This site on an F5/8 type C domain-containing protein from Scleractinia, the stony corals, poses a mixed chemical problem. A greasy, phenylalanine-rich stretch adjoins loops and strands bearing both acidic and basic side chains. A binder has to cover the former while finding partners for any charges it buries.

Target sequence: MSEFDSELYFRVAFFAFLIPLGSADCVDLDLGIENERISDRNITASSVQNASTPAKNGRLNYTSGSSWCARPSDTNPYVQIDLQTLYIICAVSIQGNSQADHWVKNYTLQFSNNGTTWMVYRENGQIKTFEGNSDRASEVKHVLYESVEAHYLRILPSAYHGAVCMRIEVFGVKRKPGYYFINYL

Starting minibinder, 70 residues with two helices: LLRRNRMYLTKEEREKRKKIWDKASDAFSARYLEIMALFESGSITEEEFEEMMADLQKDQLEFLEMMRRM

Predicted complex (target, then binder):
């Protein structure tokens, strides 16, 4: 290691603004799925069941129609969010379909910086499978305890009741100079 | 975390918090970049760099505490 680089590295690490994952602020800062800050064209899916269940209906608390629903033949269903820039992801909320007894019971997450190379979200070295919904309407929210930086995020159902249908919100903050998120050792 | 009902904020409550967060975090990031530029250019001493970064960190922590109380 270069002798001049070690001192700068130590100084930067000591004074960087550290936000622990799971802090109340990050988990309360939605990325704008519900309130449409993320536009319809940036919410896509592996498939849709029909014209009444498009990916854009997969917004938390959407009740003007059905949610997003996947085609029954889709063996790898997902909703994908283009976050348009790099974000630190802190939490995810999920709801079922507002118009039918259809919901995702479990899901995993994947993330990408370029939309083509995907990493699976893990905790303690293992793929994290989140518990999802057990009814149409209840919001189930989970905090992420491992660091995720993402330009693109996928929510991937792994178990469901009735059909694969969901509405989601994602929580986090833009990646900014001087901000470092840590997993406490 | 001890505040139970805050986990499920309304859309309106989240938007208010987002506006406050965005404004403050942009300001903190700009201060960070300025301190880094001053140090890298040699315009401040190592002691001045340490003081300025410690002040920034203190202000960031106070801001986070204020957000928690909202």
């Amino acid at each position: 290691m270069s002798e001049f680089d070690s001192e700068l590295y130590f100084r930067v690490a000591f004074f960087a603004f550290l936000i622990p994952l799971g802090s109340a602020d990050c988990v309360d800062l939605d990325l704008g799925i519900e309130n449409e800050r993320i536009s319809d064209r940036n919410i896509t899916a592996s498939s849709v069941q029909n014209a009444s269940t498009p990916a854009k209906n997969g917004r938390l608390n959407y009740t003007s129609g059905s949610s997003w629903c996947a085609r029954p033949s889709d063996t790898n269903p997902y909703v994908q969010i283009d976050l348009q820039t790099l974000y630190i992801i802190c939490a995810v909320s999920i709801q079922g379909n507002s118009q039918a007894d259809h919901w995702v019971k479990n899901y995993t997450l994947q993330f990408s910086n370029n939309g083509t190379t995907w990493m699976v979200y893990r905790e303690n070295g293992q793929i994290k499978t989140f518990e999802g919904n057990s009814d149409r309407a209840s919001e189930v929210k989970h905090v992420l305890y491992e660091s995720v930086e993402a330009h693109y995020l996928r929510i991937l159902p792994s178990a469901y009741h009735g059909a694969v249908c969901m509405r989601i919100e994602v929580f986090g903050v833009k990646r900014k100079p001087g901000y470092y998120f840590i997993n406490y050792l | 975390l001890l505040r139970r009902n805050r986990m499920y904020l309304t859309k309106e409550e989240r938007e208010k918090r987002k506006k406050i967060w965005d404004k403050a975090s942009d300001a903190f990031s700009a201060r960070y970049l300025e301190i880094m530029a001053l140090f890298e250019s040699g315009s401040i001493t190592e002691e001045e760099f340490e003081e300025m970064m410690a002040d920034l960190q203190k202000d960031q922590l106070e801001f986070l505490e204020m957000m928690r109380r909202m």

All structures and binding outcomes here are computational estimates, and none has been measured. Each variant is made from, and compared with, the best design so far, called the incumbent. Residues belong to the binder unless marked as the target's.

## Variant 1

Problem: Should E to V at position 50 go into affinity maturation?

Solution: Optional; predicted binding seems unaffected, and the incumbent stays. This helix 2 position loses its salt bridge to target R11 but still rests against target F15, so the bridge appears dispensable.

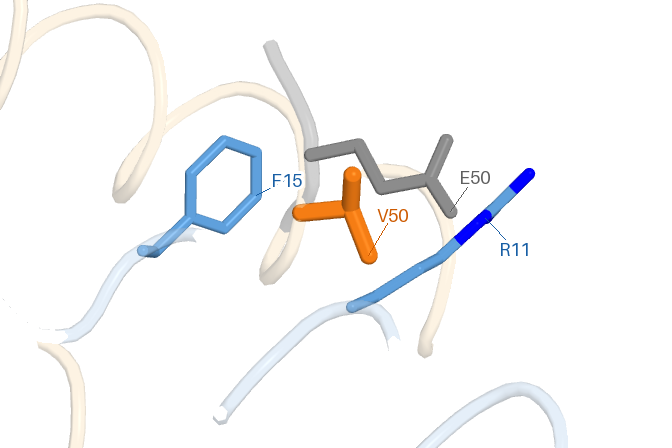
E to V at position 50 beside target R11 and F15, with the old side chain gray, the new orange and target residues blue. In every panel, a dashed line is a polar contact in that particular model; some don't hold up in repeat predictions, and the text doesn't count them.

## Variant 2

Problem: Is combining R to M at position 14, E to D at 46 and 50, and M to L at 53 harmful or helpful?

Solution: Very harmful, the prediction suggests. In the incumbent, R14 on helix 1 pairs with target D30, E34 and E169, which neutral methionine cannot do. The other substitutions alter side chains facing target R11 and F15. The variant cannot be placed reliably, so blaming the lost charge remains an inference.

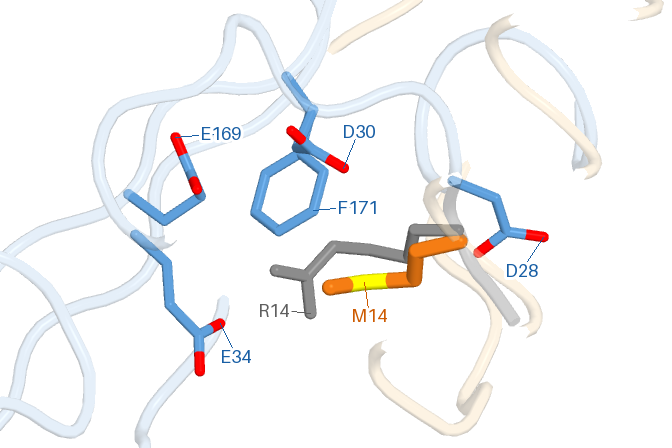
R to M at position 14, overlaid on the earlier pose, near target D30, E34 and E169.

## Variant 3

Problem: What is the expected binding outcome of K to R at position 18?

Solution: Probably improved binding, and this becomes the incumbent. On helix 1, lysine lies against the like-charged target R37. Arginine remains near that charge, but hydrogen-bonds to the backbone of target L29, D30 and G172. Its branched guanidinium group offers more donors, which plausibly explains the gain.

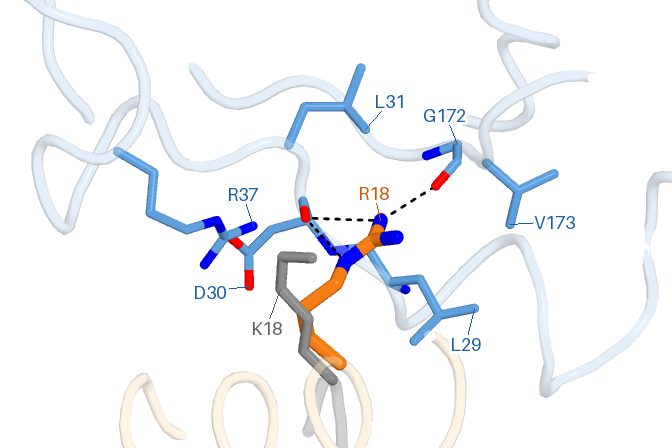
K to R at position 18 among target L29, D30, R37 and G172.

## Variant 4

Problem: What happens to binding with Q to R at position 57?

Solution: It is predicted to stay roughly unchanged, so Q57 remains. On helix 2, glutamine hydrogen-bonds to the backbone of target F14 and touches target F15. Arginine makes similar contacts with target A16 and F17, apparently an even trade.

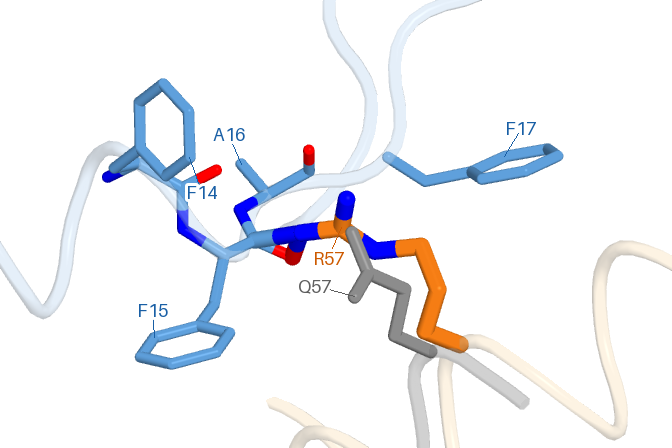
Q to R at position 57 beside target F14, F15, A16 and F17.

## Variant 5

Problem: Does L to N at position 9, with R to W at 18, M to W at 53 and L to W at 64, cost or gain us binding?

Solution: It costs a great deal of predicted binding. W18 leans on target R37 without arginine's backbone hydrogen bonds, and N9 lets go of target D28. Those losses may outweigh the hydrophobic contacts of W53 and W64, though no substitution is tested alone.

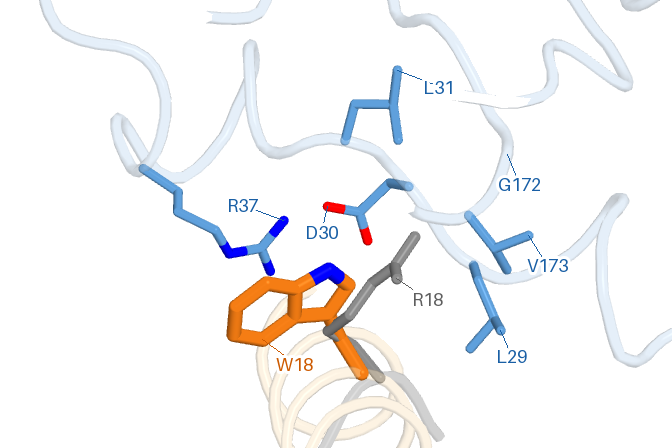
R to W at position 18 near target L29, D30, R37 and G172.

## Variant 6

Problem: Does K to L at position 11 enhance affinity over the incumbent?

Solution: No, modelled affinity is comparable, and K11 stays. Either side chain on helix 1 lies against target E34 and N35, suggesting that the charge adds little.

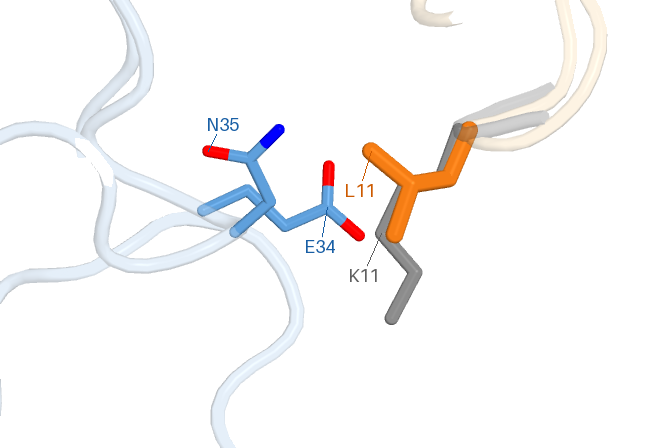
K to L at position 11 beside target E34 and N35.

## Variant 7

Problem: Should E to Q at position 46 go into affinity maturation?

Solution: Optional; computed binding is about the same, and the incumbent stands. There, E46 on helix 2 touches target F4, whereas glutamine only grazes target F10. The bridge from E50 to target R11 also disappears, again at no evident cost.

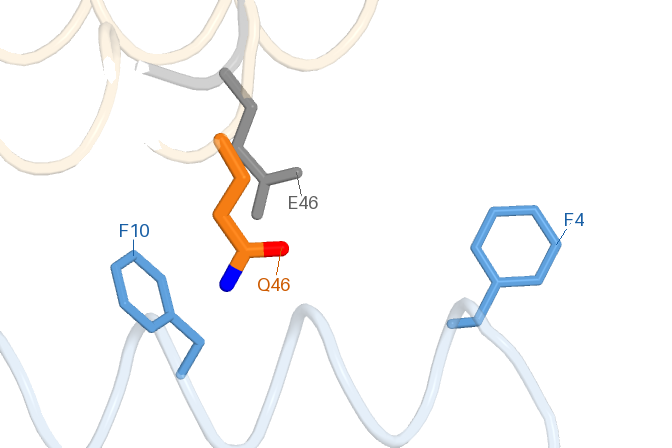
E to Q at position 46 near target F4 and F10.

## Variant 8

Problem: Is combining L to H at position 1, R to Q at 17, D to Y at 26 and F to E at 49 harmful or helpful?

Solution: Apparently very harmful to predicted binding. Position 26 loses its salt bridge to target K176, and position 49 leaves the hydrophobic target L8 and V12. The binder docks differently, with E49 now pairing with target K176. Positions 1 and 17 have little contact to lose, making them less likely culprits.

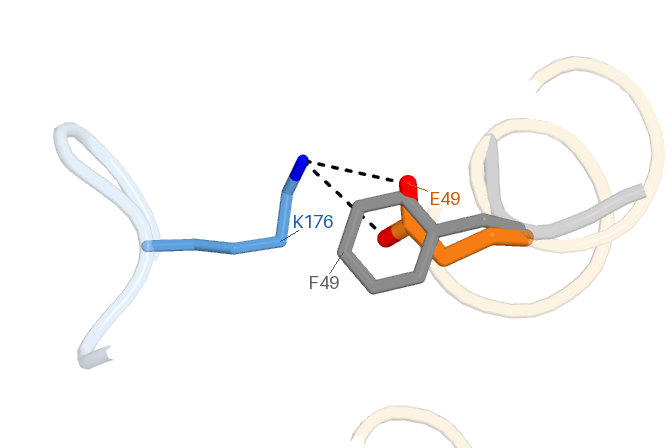
F to E at position 49 beside target K176, with the old binder overlaid on the new pose.

## Variant 9

Problem: What is the expected outcome of R to Q at position 3, W to K at 21, S to E at 25 and F to V at 28?

Solution: Probably much diminished binding in the model. W21 on helix 1 spans target I19, D25, L29 and V173. Lysine pairs with target D25 but keeps only target L29 among the hydrophobic partners. E25 loses serine's hydrogen bond to target K176, V28 leaves target Y179, and the binder shifts. Charges may suit this largely hydrophobic patch poorly.

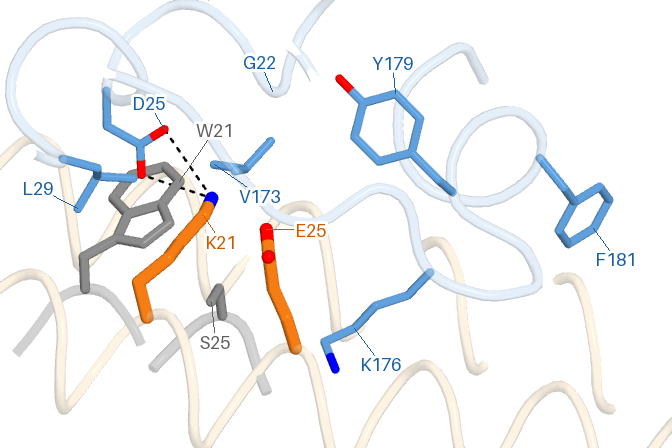
W to K at position 21 and S to E at 25 near target D25, L29, V173 and K176.

## Variant 10

Problem: What happens to binding with S to I at position 29?

Solution: It is predicted to weaken. Serine on helix 1 hydrogen-bonds to the backbone of target P177. Isoleucine touches target K176 and Y179 but lacks a hydroxyl, and nearby Y32 loses contact with target P177 and G178. A small polar residue seems to fit this loop better.

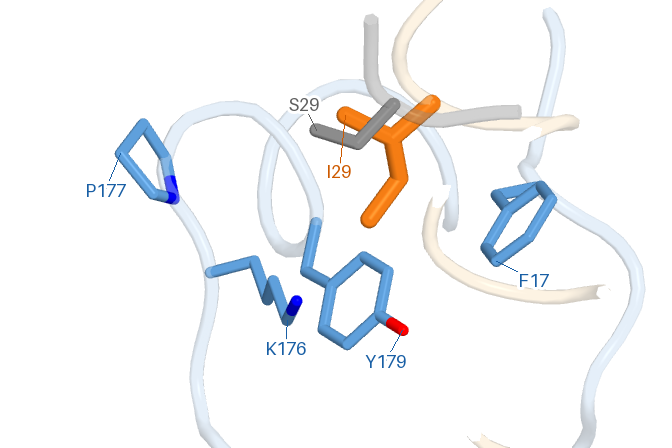
S to I at position 29 near target K176, P177 and Y179.

## Variant 11

Problem: Does Y to W at position 8, with F to W at 28, E to K at 46 and L to M at 64, cost or gain us binding?

Solution: It costs predicted binding. In the binder's opening loop, W8 loses tyrosine's hydrogen bonds to the backbone of target E139 and K141. W28 trades target Y179 for target F17, and K46 approaches the like-charged target R11. Any of these could contribute, while M64 retains a hydrophobic partner, now target I19.

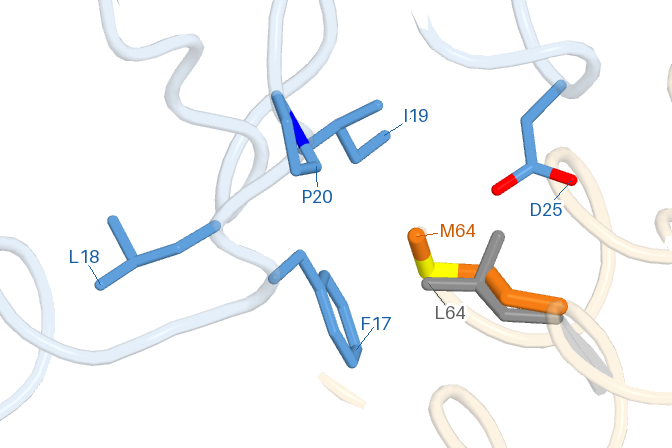
L to M at position 64 near target F17, I19 and D25.

## Variant 12

Problem: Does K to I at position 11, with R to H at 14, F to Q at 28 and E to K at 50, enhance affinity?

Solution: No, expected affinity is greatly diminished, and no trustworthy arrangement emerges. Histidine, shorter and mostly neutral, is unlikely to replace arginine's bridges to target D30 and E34. K50 might also repel target R11, and Q28 removes a ring from beside target Y179.

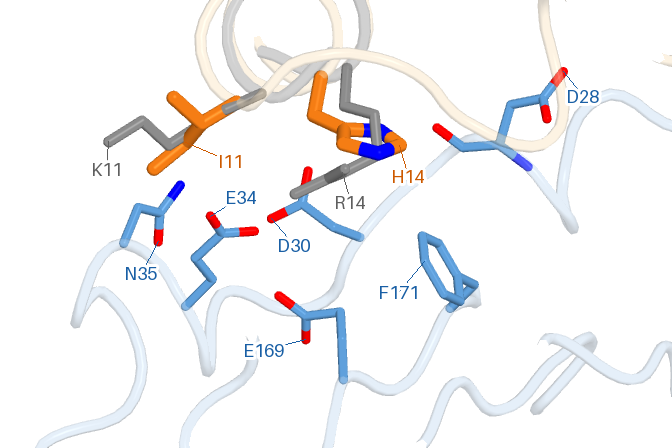
R to H at position 14 and K to I at 11 near target D30, E34 and N35.

## Variant 13

Problem: Should A to L at position 54 go into affinity maturation?

Solution: Optional; predicted binding holds level, and A54 stays. Both side chains touch target F15 from helix 2, and the extra bulk finds no new partner.

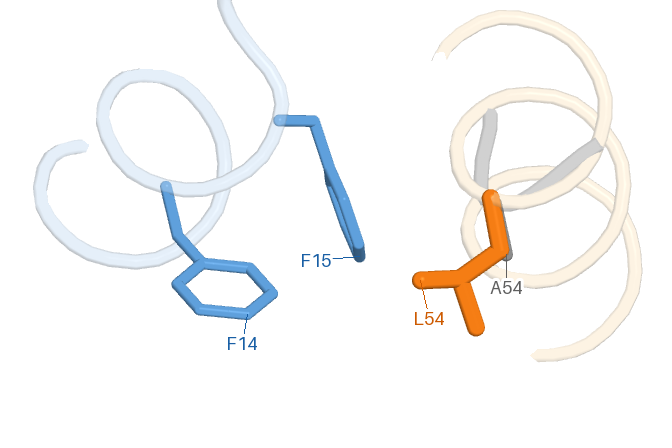
A to L at position 54 beside target F14 and F15.

## Variant 14

Problem: Is combining S to T at position 25, F to H at 28, E to Q at 46 and Q to M at 60 harmful or helpful?

Solution: Helpful, the prediction suggests, and all four enter the incumbent. T25 preserves the hydrogen bond to target K176, while H28 and Q46 add ones to target Y179 and Y9, respectively. M60 trades glutamine's contact with target F17 for target I19, G178 and Y179, a nonpolar setting suited to methionine. The binder shifts, and D22 and R14 pick up bridges to target K176 and E169. No substitution earns sole credit, and Q46 alone is neutral in variant 7.

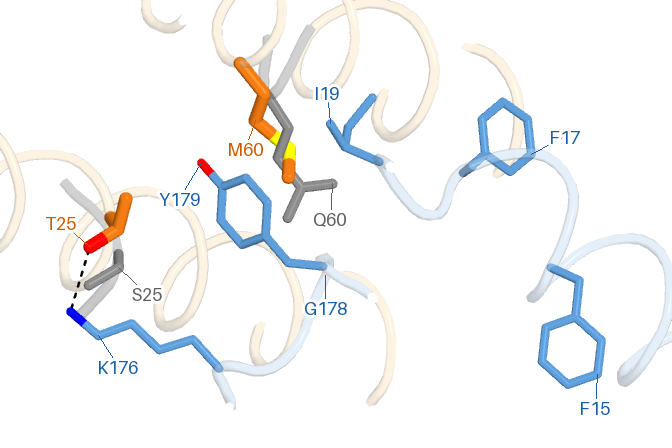
Q to M at position 60 and S to T at 25 near target I19, K176, G178 and Y179.

## Variant 15

Problem: What is the expected outcome of R to E at position 14, W to V at 21, M to I at 36 and A to V at 54?

Solution: Binding is predicted to diminish sharply. E14 would bring negative charge to target D30, E34 and E169, and V21 is probably too small to span target L21, L29 and V173. With no dependable model of the complex, these explanations are tentative.

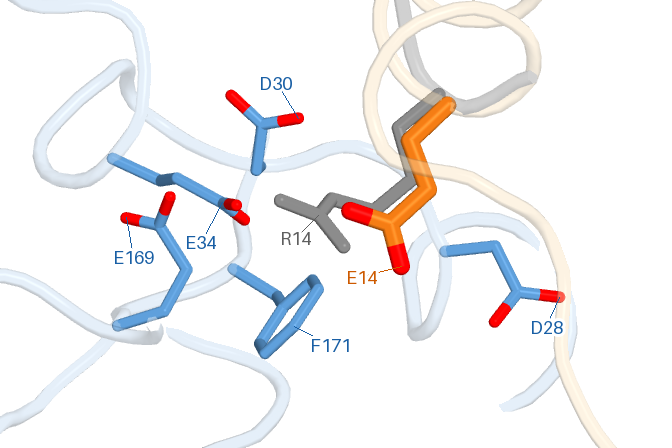
R to E at position 14, overlaid on the earlier pose, near target D30, E34 and E169.

## What the target wants

The best design is variant 14, which also carries R18 from variant 3 and is predicted to bind far better than the start.

Final sequence: LLRRNRMYLTKEEREKRRKIWDKATDAHSARYLEIMALFESGSITQEEFEEMMADLQKDMLEFLEMMRRM

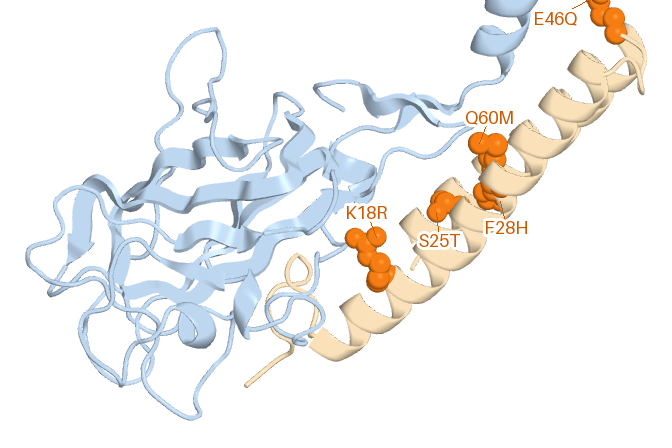
The final complex, with the target pale blue, the binder pale orange and side chains that differ from the start as orange spheres.

On helix 1, the predictions favor arginine at 14 for the target's acidic cluster, arginine at 18 for its backbone, and a large aromatic at 21 for target L29 and V173. They also favor small hydroxyl residues at 25 and 29, acids at 22 and 26 beside target K176, and a ring at 28 that meets target Y179. On helix 2, the favored design covers target F17, I19 and L21 with nonpolar M53, M60, L61 and L64.

Of these preferences, only those at 18 and 29 rest on single substitutions. Positions 11, 46, 50, 54 and 57 each tolerate the lone substitution tried. The predictions argue against removing the positive charge at 14, shrinking or charging 21, and replacing side chains that hydrogen-bond to the target's backbone with hydrophobic bulk.